Biochemist: How does the starting antibody Fv sit on its target, bacterial deoxyuridine 5'-triphosphate nucleotidohydrolase?

Target: MPHYASAGAAGADLRARLEGPVVLQPGERVMIGTGVRLEIPLGYEGQVRPRSGLAVRQGITVLNSPGTIDSDYRGEVRVPLINLGSEPVTIEPRMRIAQLVITPVPTIVFVPETEISRTDRGDGGFGSTGLR

Starting design: VH: QVQLQESGPGLVKPSQTLSLTCSFSGFSLTDGSYDPGWIRQPSGKGLEWLAYISPLDVPIYNPSLKSRLTISKDTSKNQVSLKITSVTAADTAVYFCARAFDDYAQYWGQGTLVTVSS VL: DIQMTQSTSSLSASVGDRVTITCRASQRIGENLAWYQQKPGKAVKLLIYYVDMLQSGVPSRFSGSGSGTDYTLTISSLQQEDFATYFCQQFNSLPVTFGQGTKLEIK

Computed backbone of the complex, before any changes:
């Protein structure tokens, strides 16, 4: 079962559902099940994100990060891992492989390109988005 | 079979630098799955984690000691080393090297006693 | 930091006894708990990881259970070689931290 690492943690751990170890070669990818199924409330989504320690320390990340789980998905949460490191990495049963974050999904209204609200930094980066 | 052997000075004077080396056999430090590191047991105290070093050479230190610790590895010698600067009597401990997976230590050495004394 | 507490510092038992050693975390750690065995002059031995996963080569008389903050190590029928000190460890968050140990002594 996933759990939050601390009271202020952003996500819960997802663990590998495996019958035995799997070695992931550099550049190789693998789809790993978690044994977790979710009922996400309407207006929210699940996101599958890399574990920061696993990414920094072993070079393993989630290929499609952040992996979106829609509120109507009832299947097993599965994690596509990729080894971006230089050495083979073993994925063992019940190892922590990703984090699950549940976040609100606001409904937005797309507007003509001239109506995007301005900020104090208005021209500093993503200042506006228009439809054409 | 994975084996770990610590090597250390036995006795270190206060204010000096403590240097420890761990030699691994049955396991290559080029393996991408494991984090070698160090755990100590001070006299009259429990176990205290000091540091791990990742396959990508990322050191991770106990924050309470971070300013005094340096961990490194030499893959050609299959060795991991730890330095602790400015030692005091509080650094007297048995020092264990370990090989971690997911931050739990699968294998430990037998430990080496280091005494900090004048 | 997460404090790990083993409320019993020493425990006396006889060969054949069922022994339970407890460990409590100061906050929830989920499945991120391991148990170790320490004997003087020998390498520390991993017994159990992820609460209840038995490390290769560890006898089946050892088992673990628990969740949240409260965890137990059980030895179903104590053997002569089981007299040692036992530590729990959390690996939920860095720094990883250990209980102070429970010494299991022959009665």

Structural biologist: All structures and changes in binding here are computed, not measured. Numbering runs sequentially along each chain. The Fv covers an arginine-rich patch. Heavy-chain Asp35 and Asp103 pair with target Arg57, and heavy-chain Asp102 with target Arg51 and Arg96. The second heavy-chain loop rests on a target helix at Val56 to Gln58, while the light-chain loops reach target Arg15, Arg94 and Arg96.

Biochemist: What happens with heavy-chain D35T/Y52V and light-chain I29T/F91Y?

Structural biologist: This variant is expected to be a much weaker binder. It has no reliable pose, but threonine cannot keep heavy-chain Asp35's salt bridge to target Arg57, a plausible cost among four mutations.

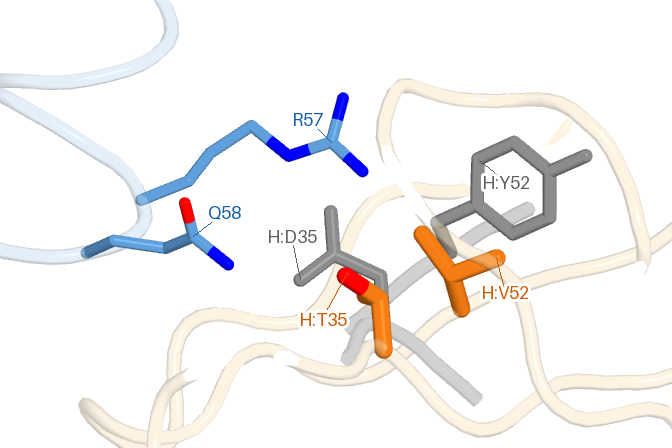
Heavy-chain D35T/Y52V beside target Arg57 and Gln58, with old side chains gray, new ones orange and target residues blue. Only one of the repeated predictions is pictured each time, with dashes for its possible hydrogen bonds; some don't hold up in repeat predictions, and the text doesn't count them.

Biochemist: And heavy-chain P55G with light-chain F91E/N92K?

Structural biologist: That is expected to be a stronger binder, and becomes the parent sequence for further trials. Light-chain residue 92 trades target His3 and Ala5 for a backbone hydrogen bond to Arg96. Light-chain Glu91 keeps its backbone bond to that arginine, and its charge may suit the surroundings. Heavy-chain Gly55 loses proline's packing against target Gln58, while heavy-chain Leu56 gains target Gly85. No single mutation can be credited.

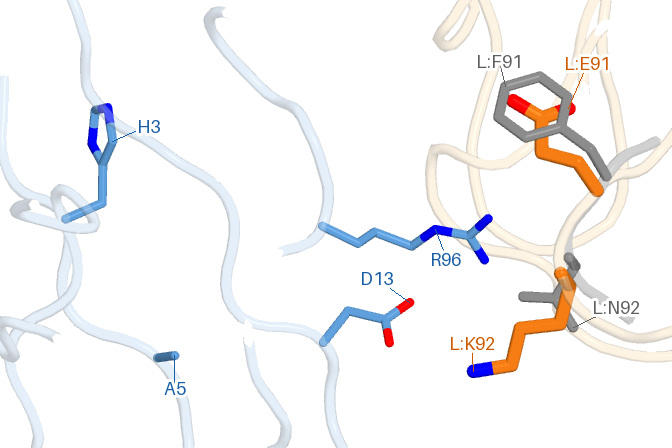
Light-chain F91E/N92K with target His3, Ala5, Asp13 and Arg96.

Biochemist: What about heavy-chain I60T/A105F with light-chain N32D?

Structural biologist: Predicted binding is about the same, so the parent sequence stays. Light-chain Asp32 turns hydrogen bonds with target Arg15 and Arg96 into salt bridges, but sits near the like-charged Asp13. Heavy-chain Thr60 loses isoleucine's packing against target Arg57. These effects may cancel.

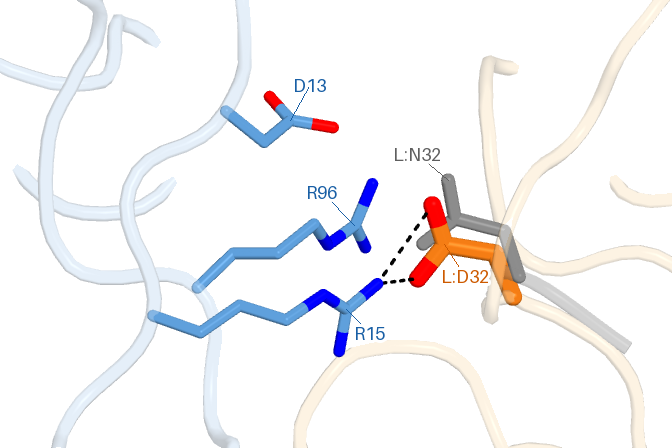
Light-chain N32D with target Asp13, Arg15 and Arg96.

Biochemist: Heavy-chain L56D/D102V/D103Y?

Structural biologist: A much weaker binder is expected, with no dependable pose. The mutations remove a packing leucine and two carboxylates serving target Arg51, Arg57 and Arg96, probably spoiling the charge match.

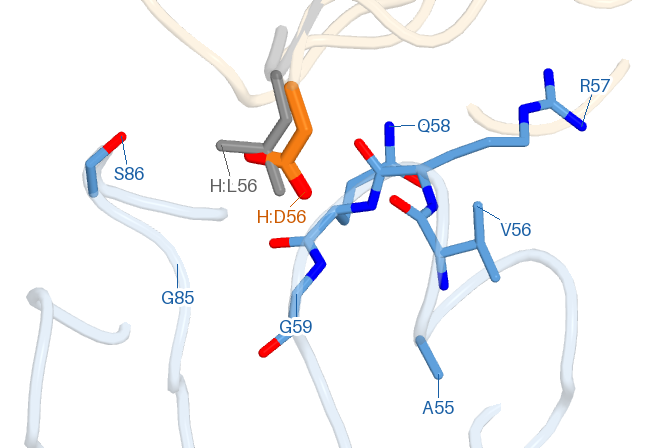
Heavy-chain L56D overlaid on the parent pose, near target Arg57, Gln58 and Gly85.

Biochemist: How about heavy-chain T30S with light-chain N32D/V51T/Q55H?

Structural biologist: This one is expected to be a stronger binder, and all four mutations carry forward. Light-chain Asp32 again bridges target Arg15 and Arg96, while the other sites make little or no contact. The bridges may pay off because heavy-chain Ile60 remains this time, though the trial doesn't isolate that.

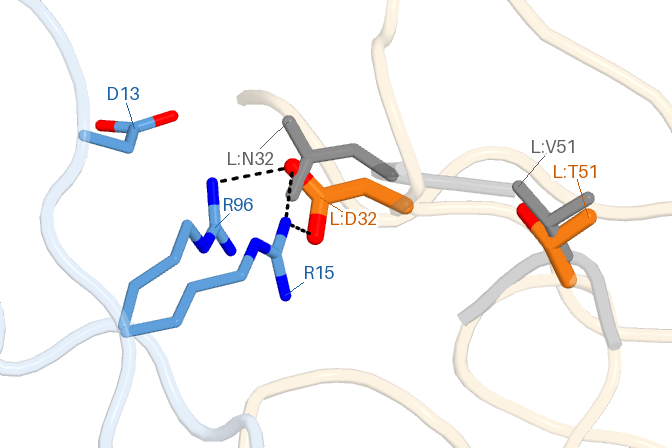
Light-chain N32D/V51T with target Asp13, Arg15 and Arg96.

Biochemist: Heavy-chain S30T with light-chain E91F/V96F?

Structural biologist: Expected binding is essentially unchanged, and the parent sequence stands. Light-chain residue 91 bonds to target Arg96 through its backbone, which either side chain allows. Light-chain Phe96 finds no lasting contact, and heavy-chain Thr30 only grazes the target.

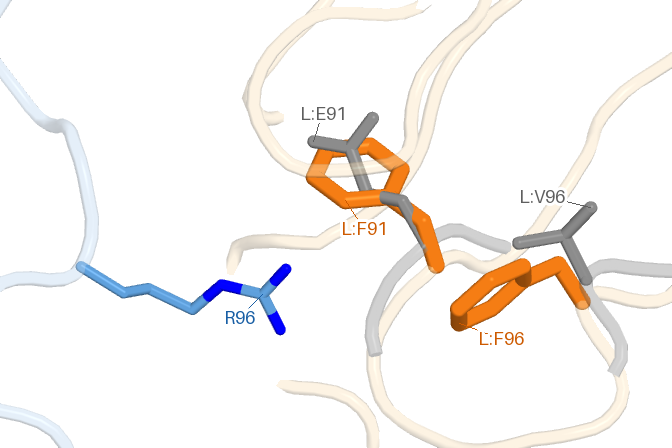
Light-chain E91F/V96F with target Arg96.

Biochemist: What does heavy-chain S33I/D102E/D103I do?

Structural biologist: It is expected to be a far weaker binder, and cannot be placed reliably. Isoleucine side chains can supply neither serine's hydrogen bonds to target Thr90 nor aspartate's bridge to Arg57. Heavy-chain Glu102 keeps the charge, but its extra length may fit poorly.

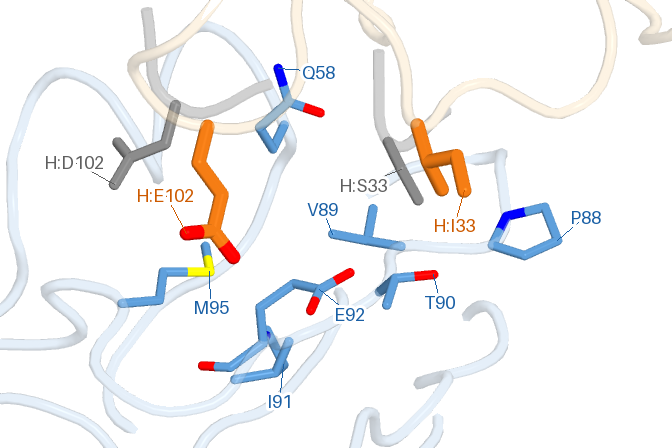
Heavy-chain S33I/D102E overlaid on the parent pose, near target Thr90, Glu92 and Met95.

Biochemist: And heavy-chain D31F/F101H/D103G?

Structural biologist: The prediction is a much weaker binder. Heavy-chain Gly103 gives up the bridge to target Arg57, and heavy-chain His101 still meets target Glu92 but loses Met95. Heavy-chain Phe31 makes no steady contact. Target Arg96 swaps its bridge from heavy-chain Asp102 to light-chain Glu91, apparently without offsetting the losses.

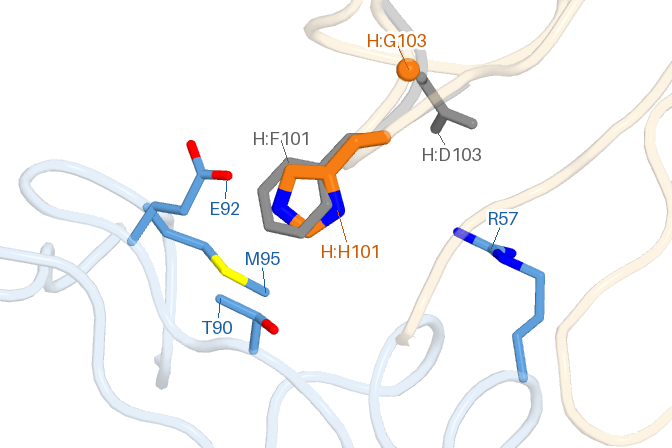
Heavy-chain F101H/D103G with target Arg57, Glu92 and Met95.

Biochemist: Heavy-chain G32A/S54F with light-chain D32I?

Structural biologist: That is expected to be a far weaker binder, and its pose is uncertain. Isoleucine removes the charge facing target Arg15 and Arg96. Phenylalanine may also crowd the spot where the small heavy-chain Ser54 bonds to target Arg57's backbone.

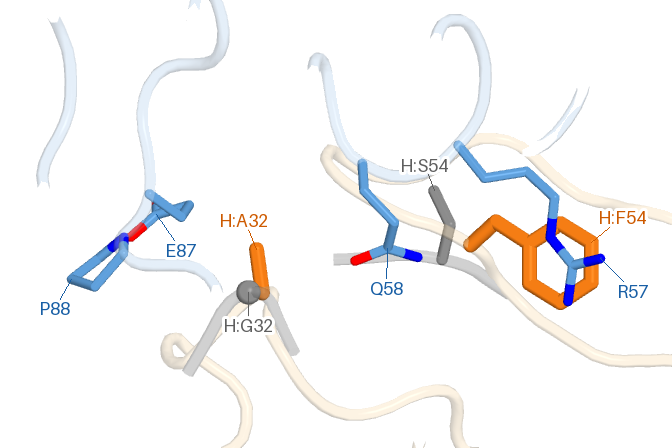
Heavy-chain G32A/S54F overlaid on the parent pose, near target Arg57, Gln58 and Pro88.

Biochemist: What about heavy-chain S33R/Y52V with light-chain L94W?

Structural biologist: A comparable binder is expected, so nothing carries forward. Heavy-chain Arg33 exchanges hydrogen bonds to target Thr90 for packing against Pro88 and Val89, perhaps compensating for bonds lost elsewhere too. The other two sites only brush target Arg57. Tolerance of Y52V here points toward D35T as a problem in the first trial.

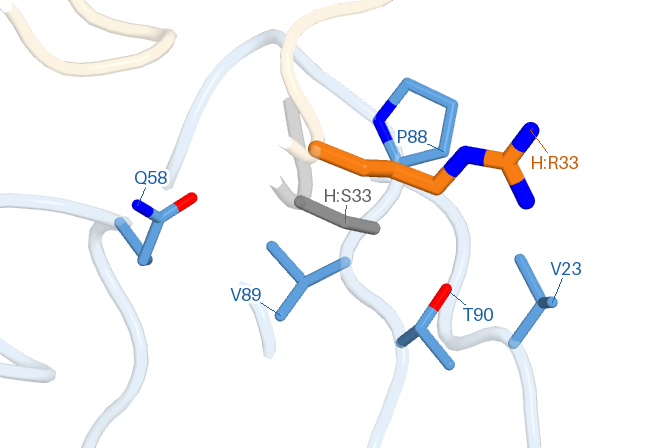
Heavy-chain S33R with target Pro88, Val89 and Thr90.

Biochemist: Heavy-chain D31W/D35Y/L56H/I60Q?

Structural biologist: This variant is expected to be a weaker binder. Heavy-chain Tyr35 lies against target Arg57 and still bonds to Gln58, but the salt bridge is gone. Heavy-chain His56 gains a bond to target Ser86's backbone while losing its packing against Arg57. The new contacts seem insufficient to replace the old.

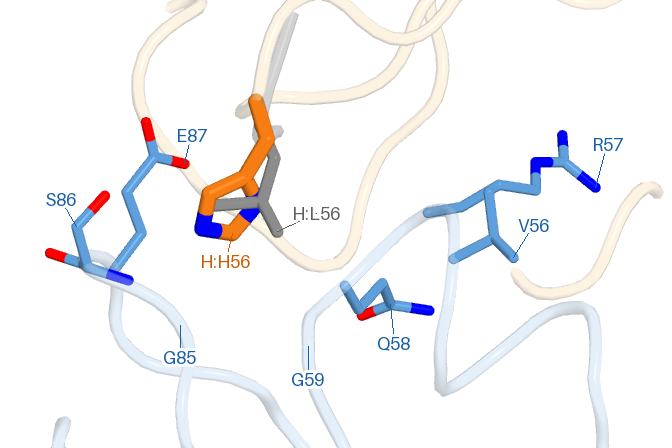
Heavy-chain L56H with target Arg57, Gln58, Gly85 and Ser86.

Biochemist: And heavy-chain P36V/A105F with light-chain M53W?

Structural biologist: A stronger binder is expected, and it becomes the parent sequence. Light-chain Trp53 covers target Pro93 as well as Arg94, where methionine meets only the arginine; a broad ring suits both surfaces. Neither heavy-chain site steadily touches the target, yet heavy-chain Asp102 gains hydrogen bonds with target Arg96, so they may help indirectly.

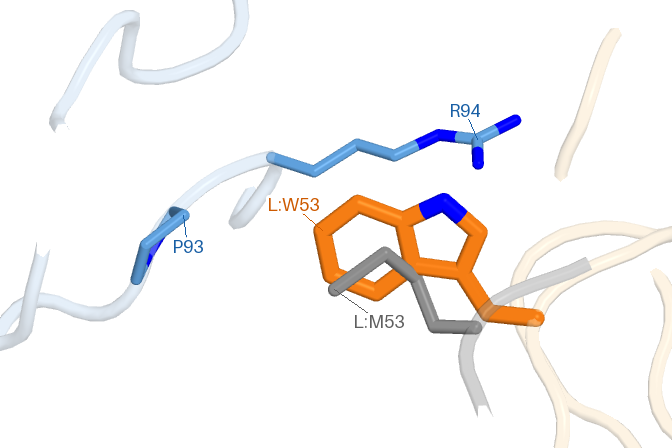
Light-chain M53W with target Pro93 and Arg94.

Biochemist: How does heavy-chain L29R/S30P/S54F fare?

Structural biologist: It is expected to be a much weaker binder, with no trustworthy pose. S54F again replaces a small hydroxyl with bulk beside target Arg57, although the other mutations could distort the first heavy-chain loop.

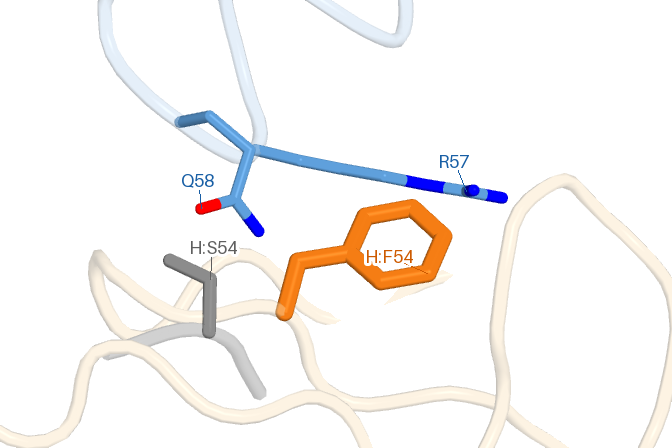
Heavy-chain S54F with target Arg57 and Gln58.

Biochemist: Heavy-chain D35R/Y52I/D102I?

Structural biologist: Here a far weaker binder is predicted. Its placement is unresolved, but heavy-chain Arg35 would probably repel target Arg57, and heavy-chain Ile102 cannot form the bridges to target Arg51 and Arg96.

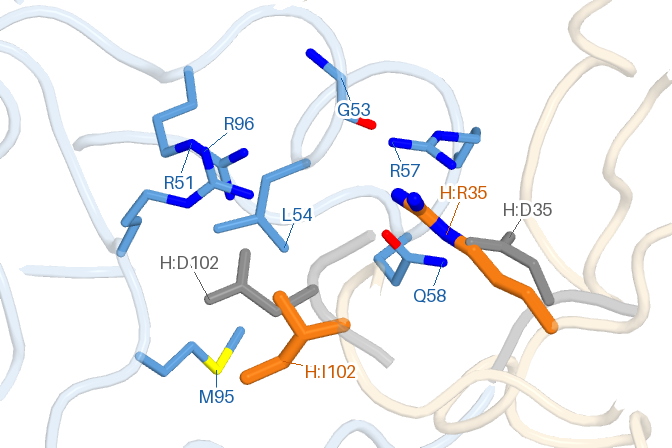
Heavy-chain D35R/D102I overlaid on the parent pose, near target Arg51, Arg57 and Arg96.

Biochemist: What about heavy-chain D35T/V58M/F101P?

Structural biologist: That too is expected to be a much weaker binder, without a convincing pose. A carboxylate facing target Arg57 disappears, and proline removes the ring lying against target Glu92 and Met95, possibly bending the loop as well.

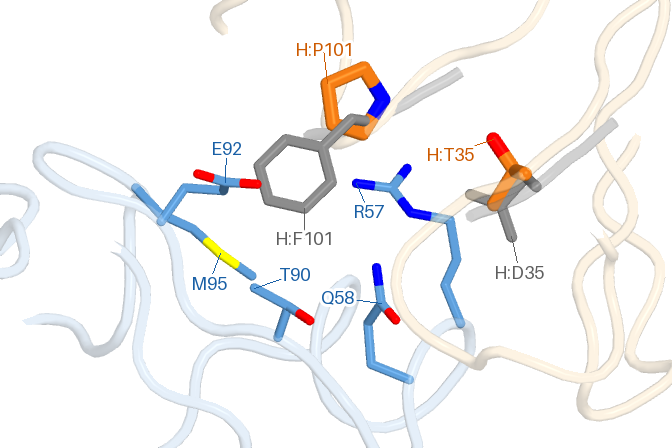
Heavy-chain D35T/F101P with target Arg57, Gln58, Glu92 and Met95.

Biochemist: And heavy-chain S30T with light-chain D32N/E91F/V96F?

Structural biologist: The expectation is a far weaker binder. Light-chain Asn32 hydrogen-bonds to target Asp13 and Arg15 but loses both salt bridges. The other three mutations together are neutral in an earlier trial, which implicates the lost charge, although the parent sequence differs.

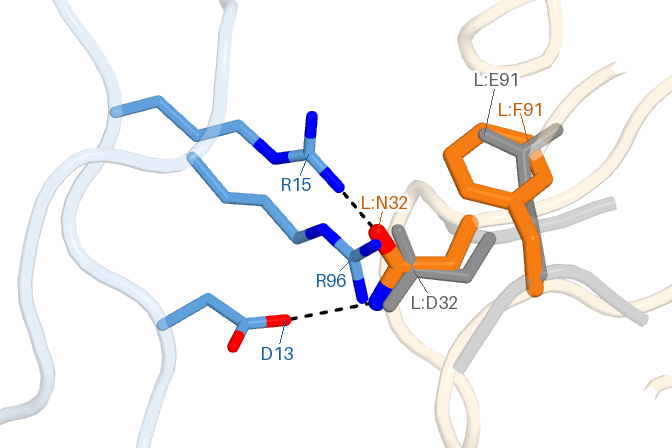
Light-chain D32N/E91F with target Asp13, Arg15 and Arg96.

Biochemist: Which design is best overall?

Structural biologist: The one carrying heavy-chain T30S/P36V/P55G/A105F and light-chain N32D/V51T/M53W/Q55H/F91E/N92K. It is expected to be a much stronger binder than the start, and its interface is confidently modelled.

Its sequence: VH: QVQLQESGPGLVKPSQTLSLTCSFSGFSLSDGSYDVGWIRQPSGKGLEWLAYISGLDVPIYNPSLKSRLTISKDTSKNQVSLKITSVTAADTAVYFCARAFDDYFQYWGQGTLVTVSS VL: DIQMTQSTSSLSASVGDRVTITCRASQRIGEDLAWYQQKPGKAVKLLIYYTDWLHSGVPSRFSGSGSGTDYTLTISSLQQEDFATYFCQQEKSLPVTFGQGTKLEIK

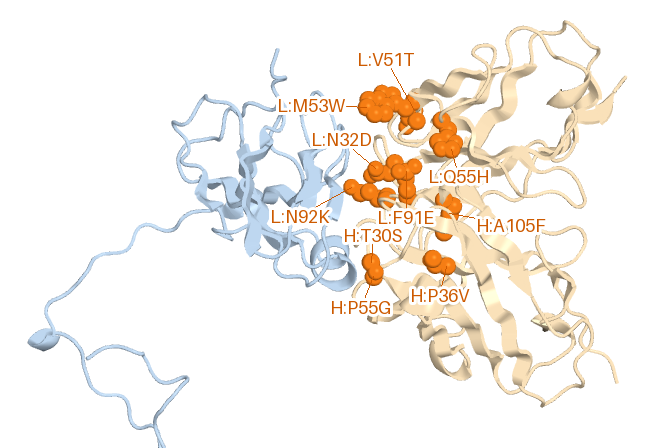
The whole final complex, with the target pale blue, the binder pale orange and side chains differing from the start as orange spheres.

Biochemist: So what does this target want?

Structural biologist: The predictions favor carboxylates facing its arginines: heavy-chain Asp35, Asp102 and Asp103 around target Arg51, Arg57 and Arg96, and light-chain Glu31, Asp32 and Asp52 around target Arg15, Arg94 and Arg96. They also favor aromatic packing from heavy-chain Phe101 and light-chain Trp53, with small heavy-chain Ser54 and hydrophobic Leu56 and Ile60 along the target helix. Heavy-chain positions 33 and 52 and light-chain position 91 appear to allow some variation. Since the mutations come in groups, these assignments are inferences. The predictions argue against neutralizing or reversing the bridging aspartates, adding bulk at heavy-chain position 54, or replacing heavy-chain Phe101 with histidine or proline.